Nanobody mutations at the Trp89 loop of an interleukin-27 subunit beta-like protein

A tryptophan, set between a proline and a glycine at the turn joining two strands, marks this site on the target, an interleukin-27 subunit beta-like protein from placental mammals. The sequence shown may cover just one domain. All structures and binding effects here are computed, and none is measured.

Target: PPAAPALPRVRCRAPRYPVAVDCSWTLPSALSTTRPVAFIATYRLGMAAHEESRPCLQPTPEATSCSIEDIRMFSLAPYVLNVTAVHPWGASSSFLPFKAENI

Starting nanobody: QVKLQESGGGLVQPGESLTLSCAVSVRVLSVLIMGWYRQAPGKQREMVASITFFGIKLYLDSVKGRFTVSRDNTKNTVKLQMNSLKPEDTAIYYCNALLFEGYGPRRYWGQGTQVTVSS

Predicted starting complex, target first:
Amino acid sequence: PPAAPALPRVRCRAPRYPVAVDCSWTLPSALSTTRPVAFIATYRLGMAAHEESRPCLQPTPEATSCSIEDIRMFSLAPYVLNVTAVHPWGASSSFLPFKAENI
Amino acid sequence: QVKLQESGGGLVQPGESLTLSCAVSVRVLSVLIMGWYRQAPGKQREMVASITFFGIKLYLDSVKGRFTVSRDNTKNTVKLQMNSLKPEDTAIYYCNALLFEGYGPRRYWGQGTQVTVSS
Repeated sequence: PPAAPALPRVRCRAPRYPVAVDCSWTLPSALSTTRPVAFIATYRLGMAAHEESRPCLQPTPEATSCSIEDIRMFSLAPYVLNVTAVHPWGASSSFLPFKAENI
Repeated sequence: QVKLQESGGGLVQPGESLTLSCAVSVRVLSVLIMGWYRQAPGKQREMVASITFFGIKLYLDSVKGRFTVSRDNTKNTVKLQMNSLKPEDTAIYYCNALLFEGYGPRRYWGQGTQVTVSS
């Protein structure tokens, strides 16, 4: 049986806060190099389950980066980015909370 | 509540075809992977075919070229076209869906549909 999918290692930066947050990720292991992998990147503002997730803008589903462009200044709640790697036999998700002014 | 409902199983002769269908009852489109597993008596359940939201497919080696998986993302329906059926394909076939929920991916199973290929 195929191995479980590796978790994406995610990082985000905001070099010109509050214009945008740029996030990128890698998959540890060469296991994903032999078959296409697609990603779904989303974010929400705050930890509450009822908050709607919004897309983190990816140029293509295979891209390993995305951008959040509508940053709320001085938000008390953290952003939570989710990146899900999707393989035919499984998926894995990473969650990264951050405050845009701290990155 | 997430429910998976399979249909399309039955009794056929070798060389014939069947189409299995499964609908996932969910209102929010978050179905990452849909697919089909099978289990024959005394054997372990095995993946037969899988298809991601983006259309990437995987097949069990023994069914490649004979089976085709497809999905309709609007209806959250997955189908398995089974051609050139052989007695060794006899099994209970289970629909499977991997959904993204607030805490990450979660896997759901149907109750199964019997496919019998008489020798």

Numbering runs sequentially along each chain, with no antibody scheme applied. In the starting model, the binder's CDR2 lies against target Pro88 and Trp89 and extends to Ala38 and Pro61. CDR1 meets target Val86, while CDR3 follows the strands toward target Asn82 and Phe95. The starting design is the first lead.

1. The mutation under evaluation is Pro105Tyr in CDR3, and the result is predicted to bind more loosely than the current lead. Binder Pro105 rests on target Ala91, whereas the tyrosine cannot be placed reliably. Proline is compact and restricts the backbone, so the loss may reflect added bulk, a less constrained loop, or both. Pro105 stays.

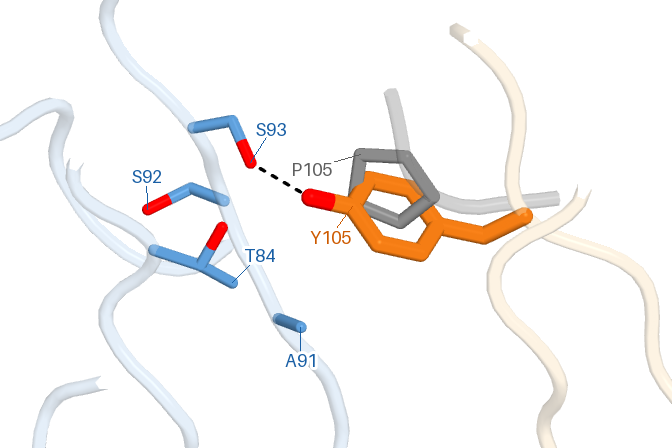
Pro105Tyr near target Ala91, Ser92 and Ser93, with the old side chain gray, the new one orange and target residues blue. Each close-up shows one of several predicted models, with close polar atoms joined by dashes; the text follows the consensus of the predictions, so the two can differ.

2. Relative to the current lead, Ser50Phe in CDR2 greatly weakens the predicted association. Binder Ser50 hydrogen-bonds to the backbone of target Pro88, and the model finds no dependable placement for phenylalanine. The ring removes the hydroxyl and probably overfills a spot suited to a small polar group. Serine is kept.

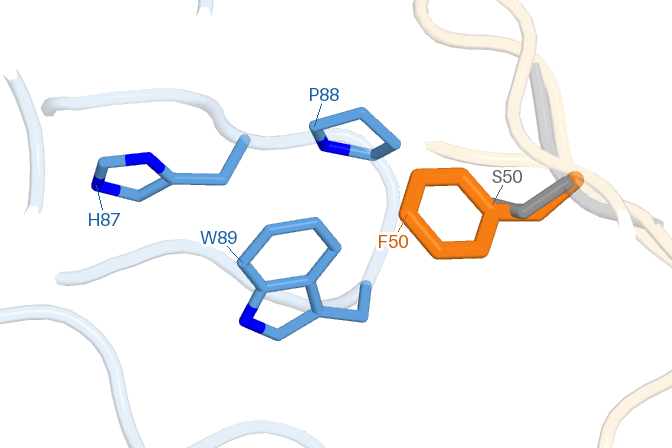
Ser50Phe, laid onto the earlier design's pose, beside target His87, Pro88 and Trp89.

3. The Leu32Pro mutant, altered in CDR1, roughly keeps its predicted affinity. Proline retains the leucine's contact with target Val86 and adds Ile40, while binder Leu29 reaches target Arg54 and Pro55. However, binder Ile56 leaves target Pro36, and binder Arg107 loses its hydrogen bond to the backbone of target Trp89. These shifts may cancel, and the lead is unchanged.

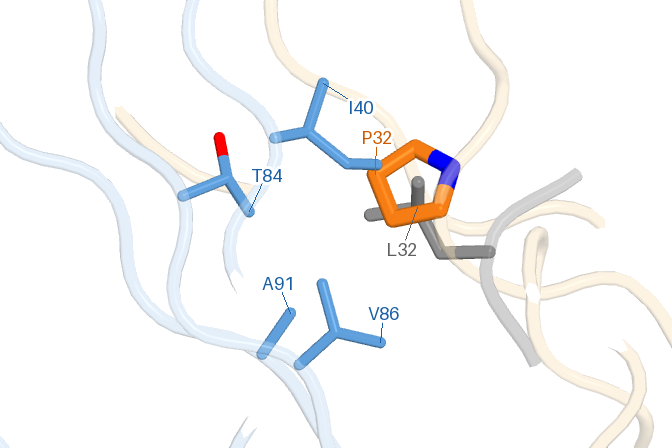
Leu32Pro with target Ile40, Thr84, Val86 and Ala91.

4. Once Tyr103Arg is made in CDR3, the modelled interaction stays about as strong as in the current lead. Both side chains only graze target Phe95. Trading an aromatic ring for a positive charge with so little effect suggests a peripheral position. The mutation is not carried forward.

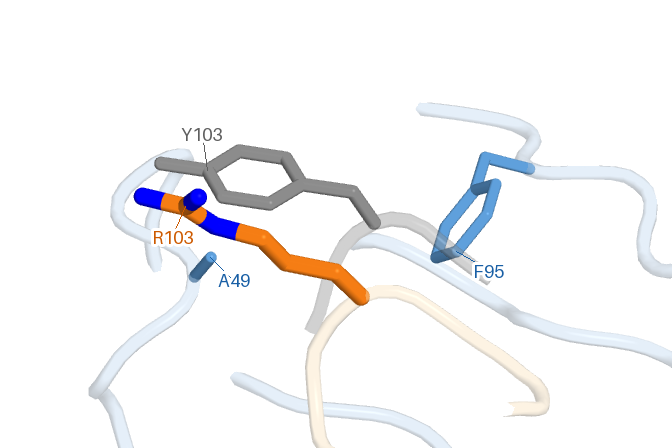
Tyr103Arg near target Ala49 and Phe95.

5. Flag on Leu58Ala in CDR2: a predicted affinity gain. Alanine touches target Pro88 and Trp89 just as leucine does, and the binder's framework Met47 now packs against Trp89 too. A methyl group apparently suffices here, and the smaller side chain may let the target's indole settle closer to the framework. This mutant becomes the current lead.

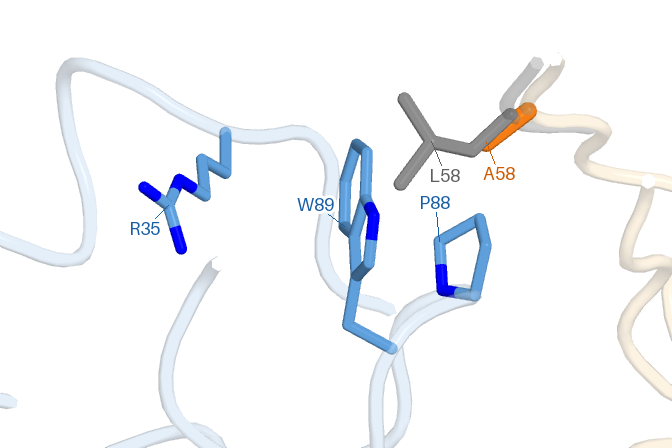
Leu58Ala with target Arg35, Pro88 and Trp89.

6. Phe53Leu and Phe54Leu are evaluated together in CDR2, and the double mutant is a looser predicted binder than the current lead. Binder Phe53 covers target Ile40 and Val86, but its replacement only brushes Ile40. Leucine at 54 keeps the contacts with target Ala38 and Pro61. Thinner hydrophobic coverage at 53 is a plausible cause, though the pair does not separate the two effects. Neither is kept.

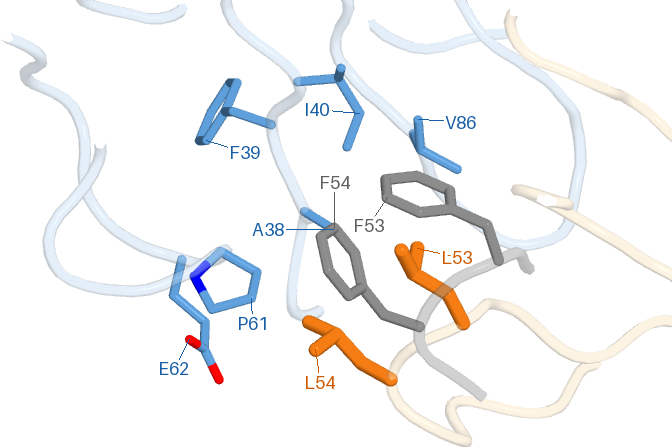
Phe53Leu and Phe54Leu with target Ala38, Ile40, Pro61 and Val86.

7. Relative to the current lead, Phe54Ala in CDR2 combined with Tyr103Phe in CDR3 strengthens the predicted association. Binder Ala54 keeps target Pro61 but gives up Ala38, and binder Ile56 picks up target Val37. Binder Tyr103, which lies on target Ala49 in the lead, gives way to a phenylalanine that skims target Met47 and Phe95. These contacts do not readily explain the gain, and neither mutation can be credited alone. Both enter the lead.

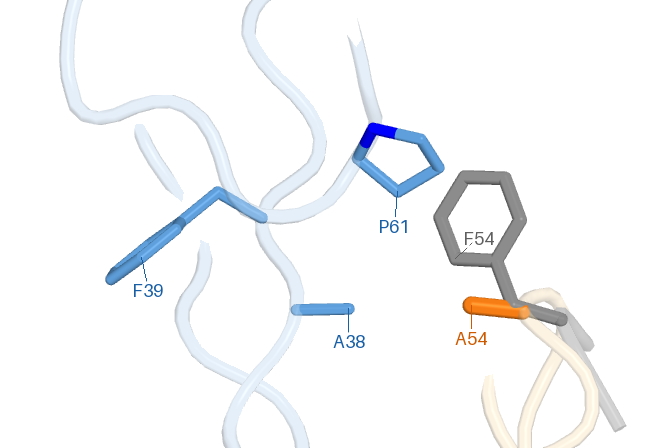
Phe54Ala beside target Ala38, Phe39 and Pro61.

8. The Phe100Trp mutant, altered in CDR3, loses much of its predicted affinity. Binder Phe100 lies against target Asn82 and Phe95, whereas the tryptophan has no well-defined position. The larger indole probably does not fit between the loop and the target's strands. Phe100 remains in the lead.

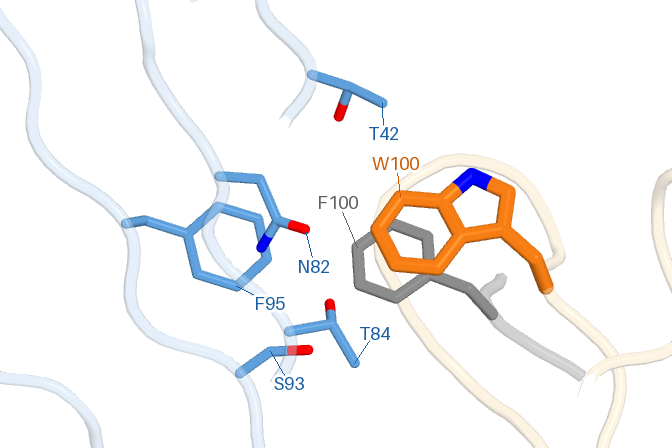
Phe100Trp near target Asn82, Thr84, Ser93 and Phe95.

9. Once Ile33Trp is made in CDR1, the modelled interaction is severely undermined. Binder Ile33 nestles against target Val86, Pro88 and Gly90, and the tryptophan's placement is uncertain. Glycine has no side chain, so the binder approaches the target backbone closely here, likely leaving too little room for an indole. Isoleucine stays.

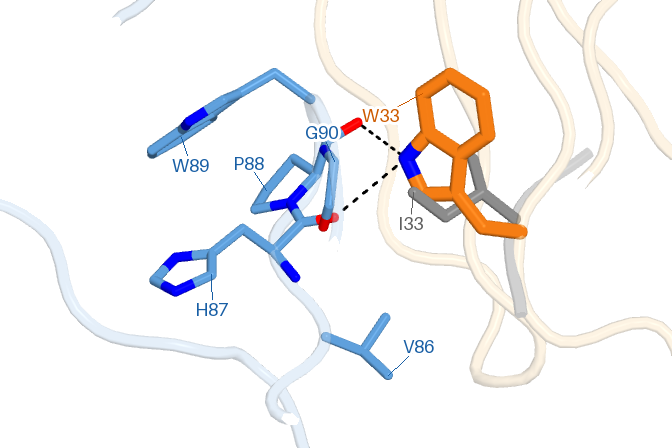
Ile33Trp with target Val86, Pro88, Trp89 and Gly90.

10. Flag on Ala58Phe in CDR2: a large predicted affinity loss. The ring keeps the alanine's contact with target Pro88 but loses Trp89. Binder Leu32 gains target Ile40, yet binder Ser50, Thr52 and Leu98 lose their packing on target Pro88, His87 and Ala91, respectively. Together with the leucine result, this suggests that bulk at 58 pushes the binder away from the turn. Ala58 is retained.

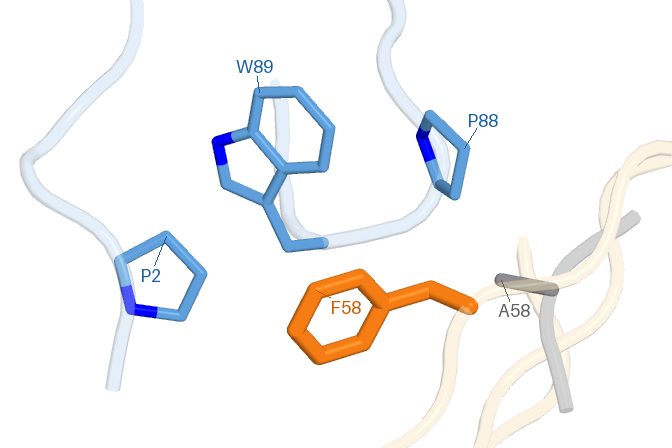
Ala58Phe beside target Pro2, Pro88 and Trp89.

11. Next under evaluation is Phe53Trp in CDR2, which gives a looser predicted binder than the current lead. Binder Phe53 spans target Ala38, Ile40, Pro61 and Val86. Tryptophan adds Phe39 but gives up Pro61, and binder Leu98 loses target Gly90. The patch seems to match the shape of a phenyl ring better than that of an indole. The lead is unchanged.

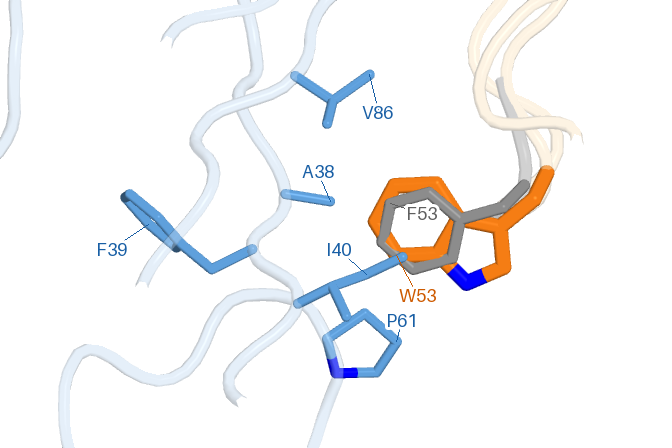
Phe53Trp with target Ala38, Phe39, Ile40, Pro61 and Val86.

12. Relative to the current lead, Phe53Tyr at the same CDR2 position weakens the predicted association. Tyrosine keeps target Ala38, Ile40 and Val86 and hydrogen-bonds to the backbone of Phe39, but it too loses Pro61. The new bond may not repay the cost of stripping water from a hydroxyl and shifting the ring. Every replacement tried at 53 lacks the Pro61 contact, and phenylalanine stays.

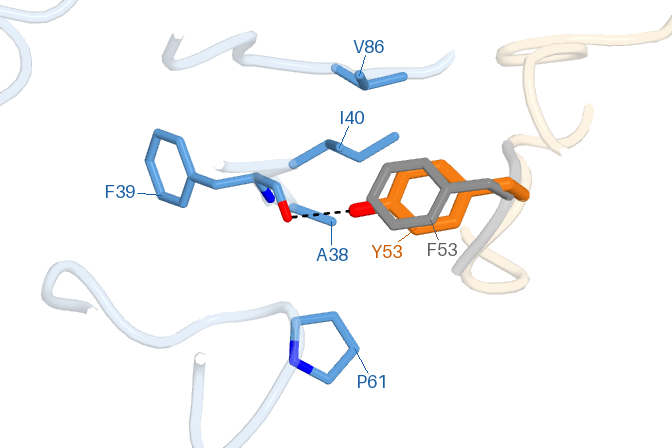
Phe53Tyr with target Ala38, Phe39, Ile40, Pro61 and Val86.

13. The mutant combining Ile33Val in CDR1 with Arg107Lys in CDR3 approximately keeps its predicted affinity. The shorter valine holds target Pro88 but no longer reaches Val86 or Gly90. Lysine loses the arginine's hydrogen bond to the backbone of target Trp89 and finds no lasting partner. The contacts alone do not explain the neutral result, but it suggests that those lost are dispensable. Neither mutation is adopted.

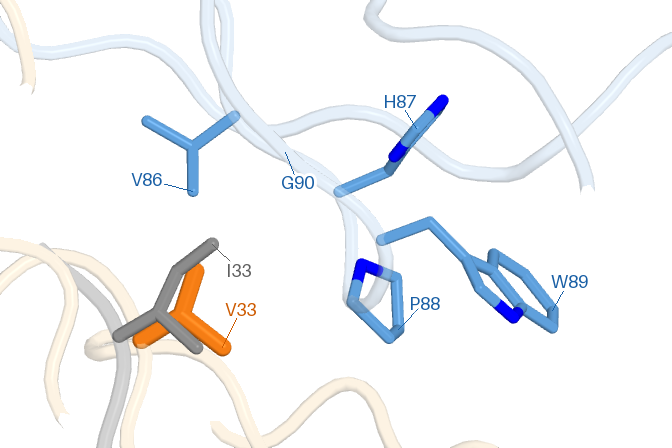
Ile33Val near target Val86, Pro88 and Gly90.

14. Once Ala54Leu in CDR2 and Gly104Ala in CDR3 are made, the modelled interaction is sharply undermined. Either side chain at 54 touches target Pro61, and neither residue at 104 holds a persistent target contact. CDR3 nevertheless rearranges: binder Leu98, Phe100 and Pro105 lose target Gly90, Asn82 and Ala91, respectively, while binder Phe103 gains target Arg44 and Val80. Binder Leu32 also gains target Ile40. Glycine may permit a loop shape that alanine disfavors, but leucine at 54 appears in both this and an earlier weaker pair, so the cause is unresolved. Both mutations are dropped.

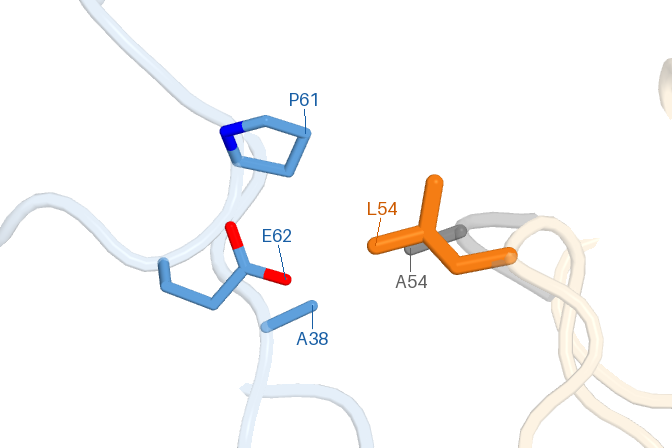
Ala54Leu beside target Ala38, Pro61 and Glu62.

15. Flag on Ala58Gly in CDR2: little or no predicted change in affinity. Glycine makes only glancing contact with target Pro88 and Trp89, where alanine packs, and binder Leu98 loses target Gly90. Leaving room at 58 seems to matter more than the methyl group's own contacts. The lead keeps alanine.

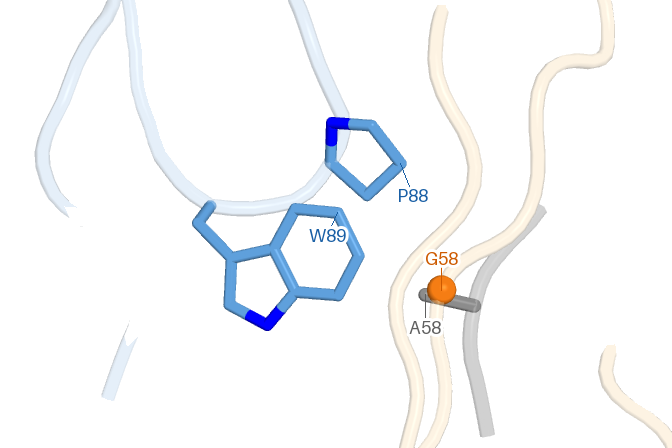
Ala58Gly with target Pro88 and Trp89.

16. The mutation under evaluation is Phe100Leu in CDR3, and it yields a tighter predicted binder than the current lead. Leucine rests on target Thr84 in place of Asn82 and Phe95, and binder Leu32 gains target Ile40. This comes despite binder Ile56 losing target Val37 and binder Arg107 losing its hydrogen bond to target Trp89. Given the tryptophan result, a smaller hydrophobic side chain probably sits more comfortably on these strands. The mutation joins the lead.

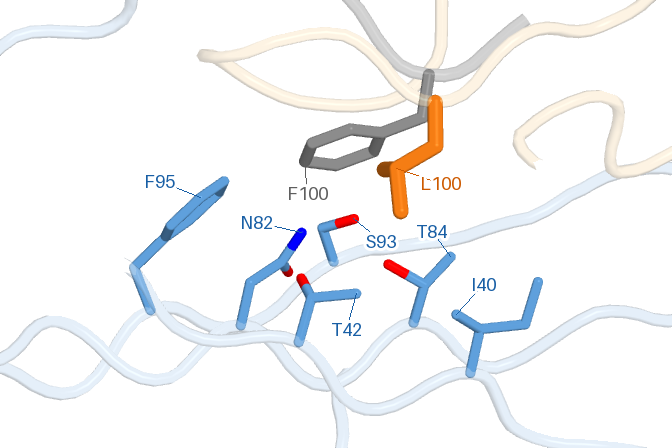
Phe100Leu with target Asn82, Thr84, Ser93 and Phe95.

The best design overall carries Phe54Ala, Leu58Ala, Phe100Leu and Tyr103Phe. It is predicted to bind far better than the start, and its interface is modelled with confidence.

Final nanobody: QVKLQESGGGLVQPGESLTLSCAVSVRVLSVLIMGWYRQAPGKQREMVASITFAGIKAYLDSVKGRFTVSRDNTKNTVKLQMNSLKPEDTAIYYCNALLLEGFGPRRYWGQGTQVTVSS

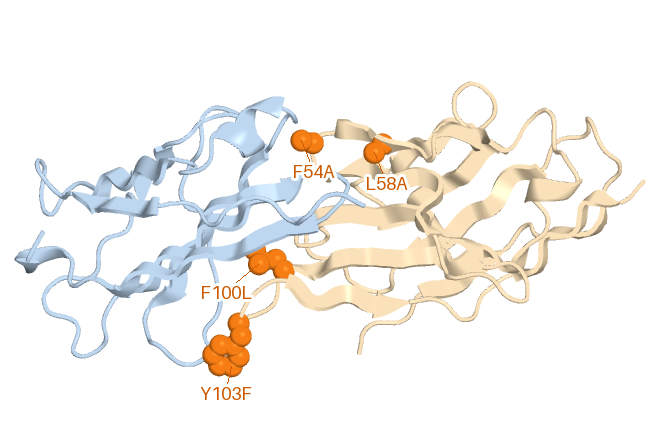
The final complex, with the target pale blue, the binder pale orange and side chains that differ from the start as orange spheres.

For this target, the predictions favor a close, mostly hydrophobic fit around its Val86 to Ala91 stretch. Binder Ser50 supplies a small hydrogen-bond donor to the backbone of target Pro88, while binder Leu32, Ile33, Thr52, Ile56 and Leu98 pack along the stretch. Position 58 is best kept as small as alanine or glycine, with binder Met47 lying against target Trp89. Position 53 favors phenylalanine on the patch formed by target Ala38, Ile40, Pro61 and Val86.

In CDR3, the predictions favor leucine at 100 against target Thr84 and proline at 105 against target Ala91. The backbone of binder Gly102 hydrogen-bonds to target Arg44 in the final model, though no mutant tests this. Ala54 and Phe103 are supported only as a pair, and keeping Gly104 is the cautious choice. The hydrogen bond from binder Arg107 appears optional. The main thing to avoid is added aromatic bulk: tryptophan at 33, 53 or 100, phenylalanine at 50 or 58, and tyrosine at 53 or 105 all lower the predicted affinity.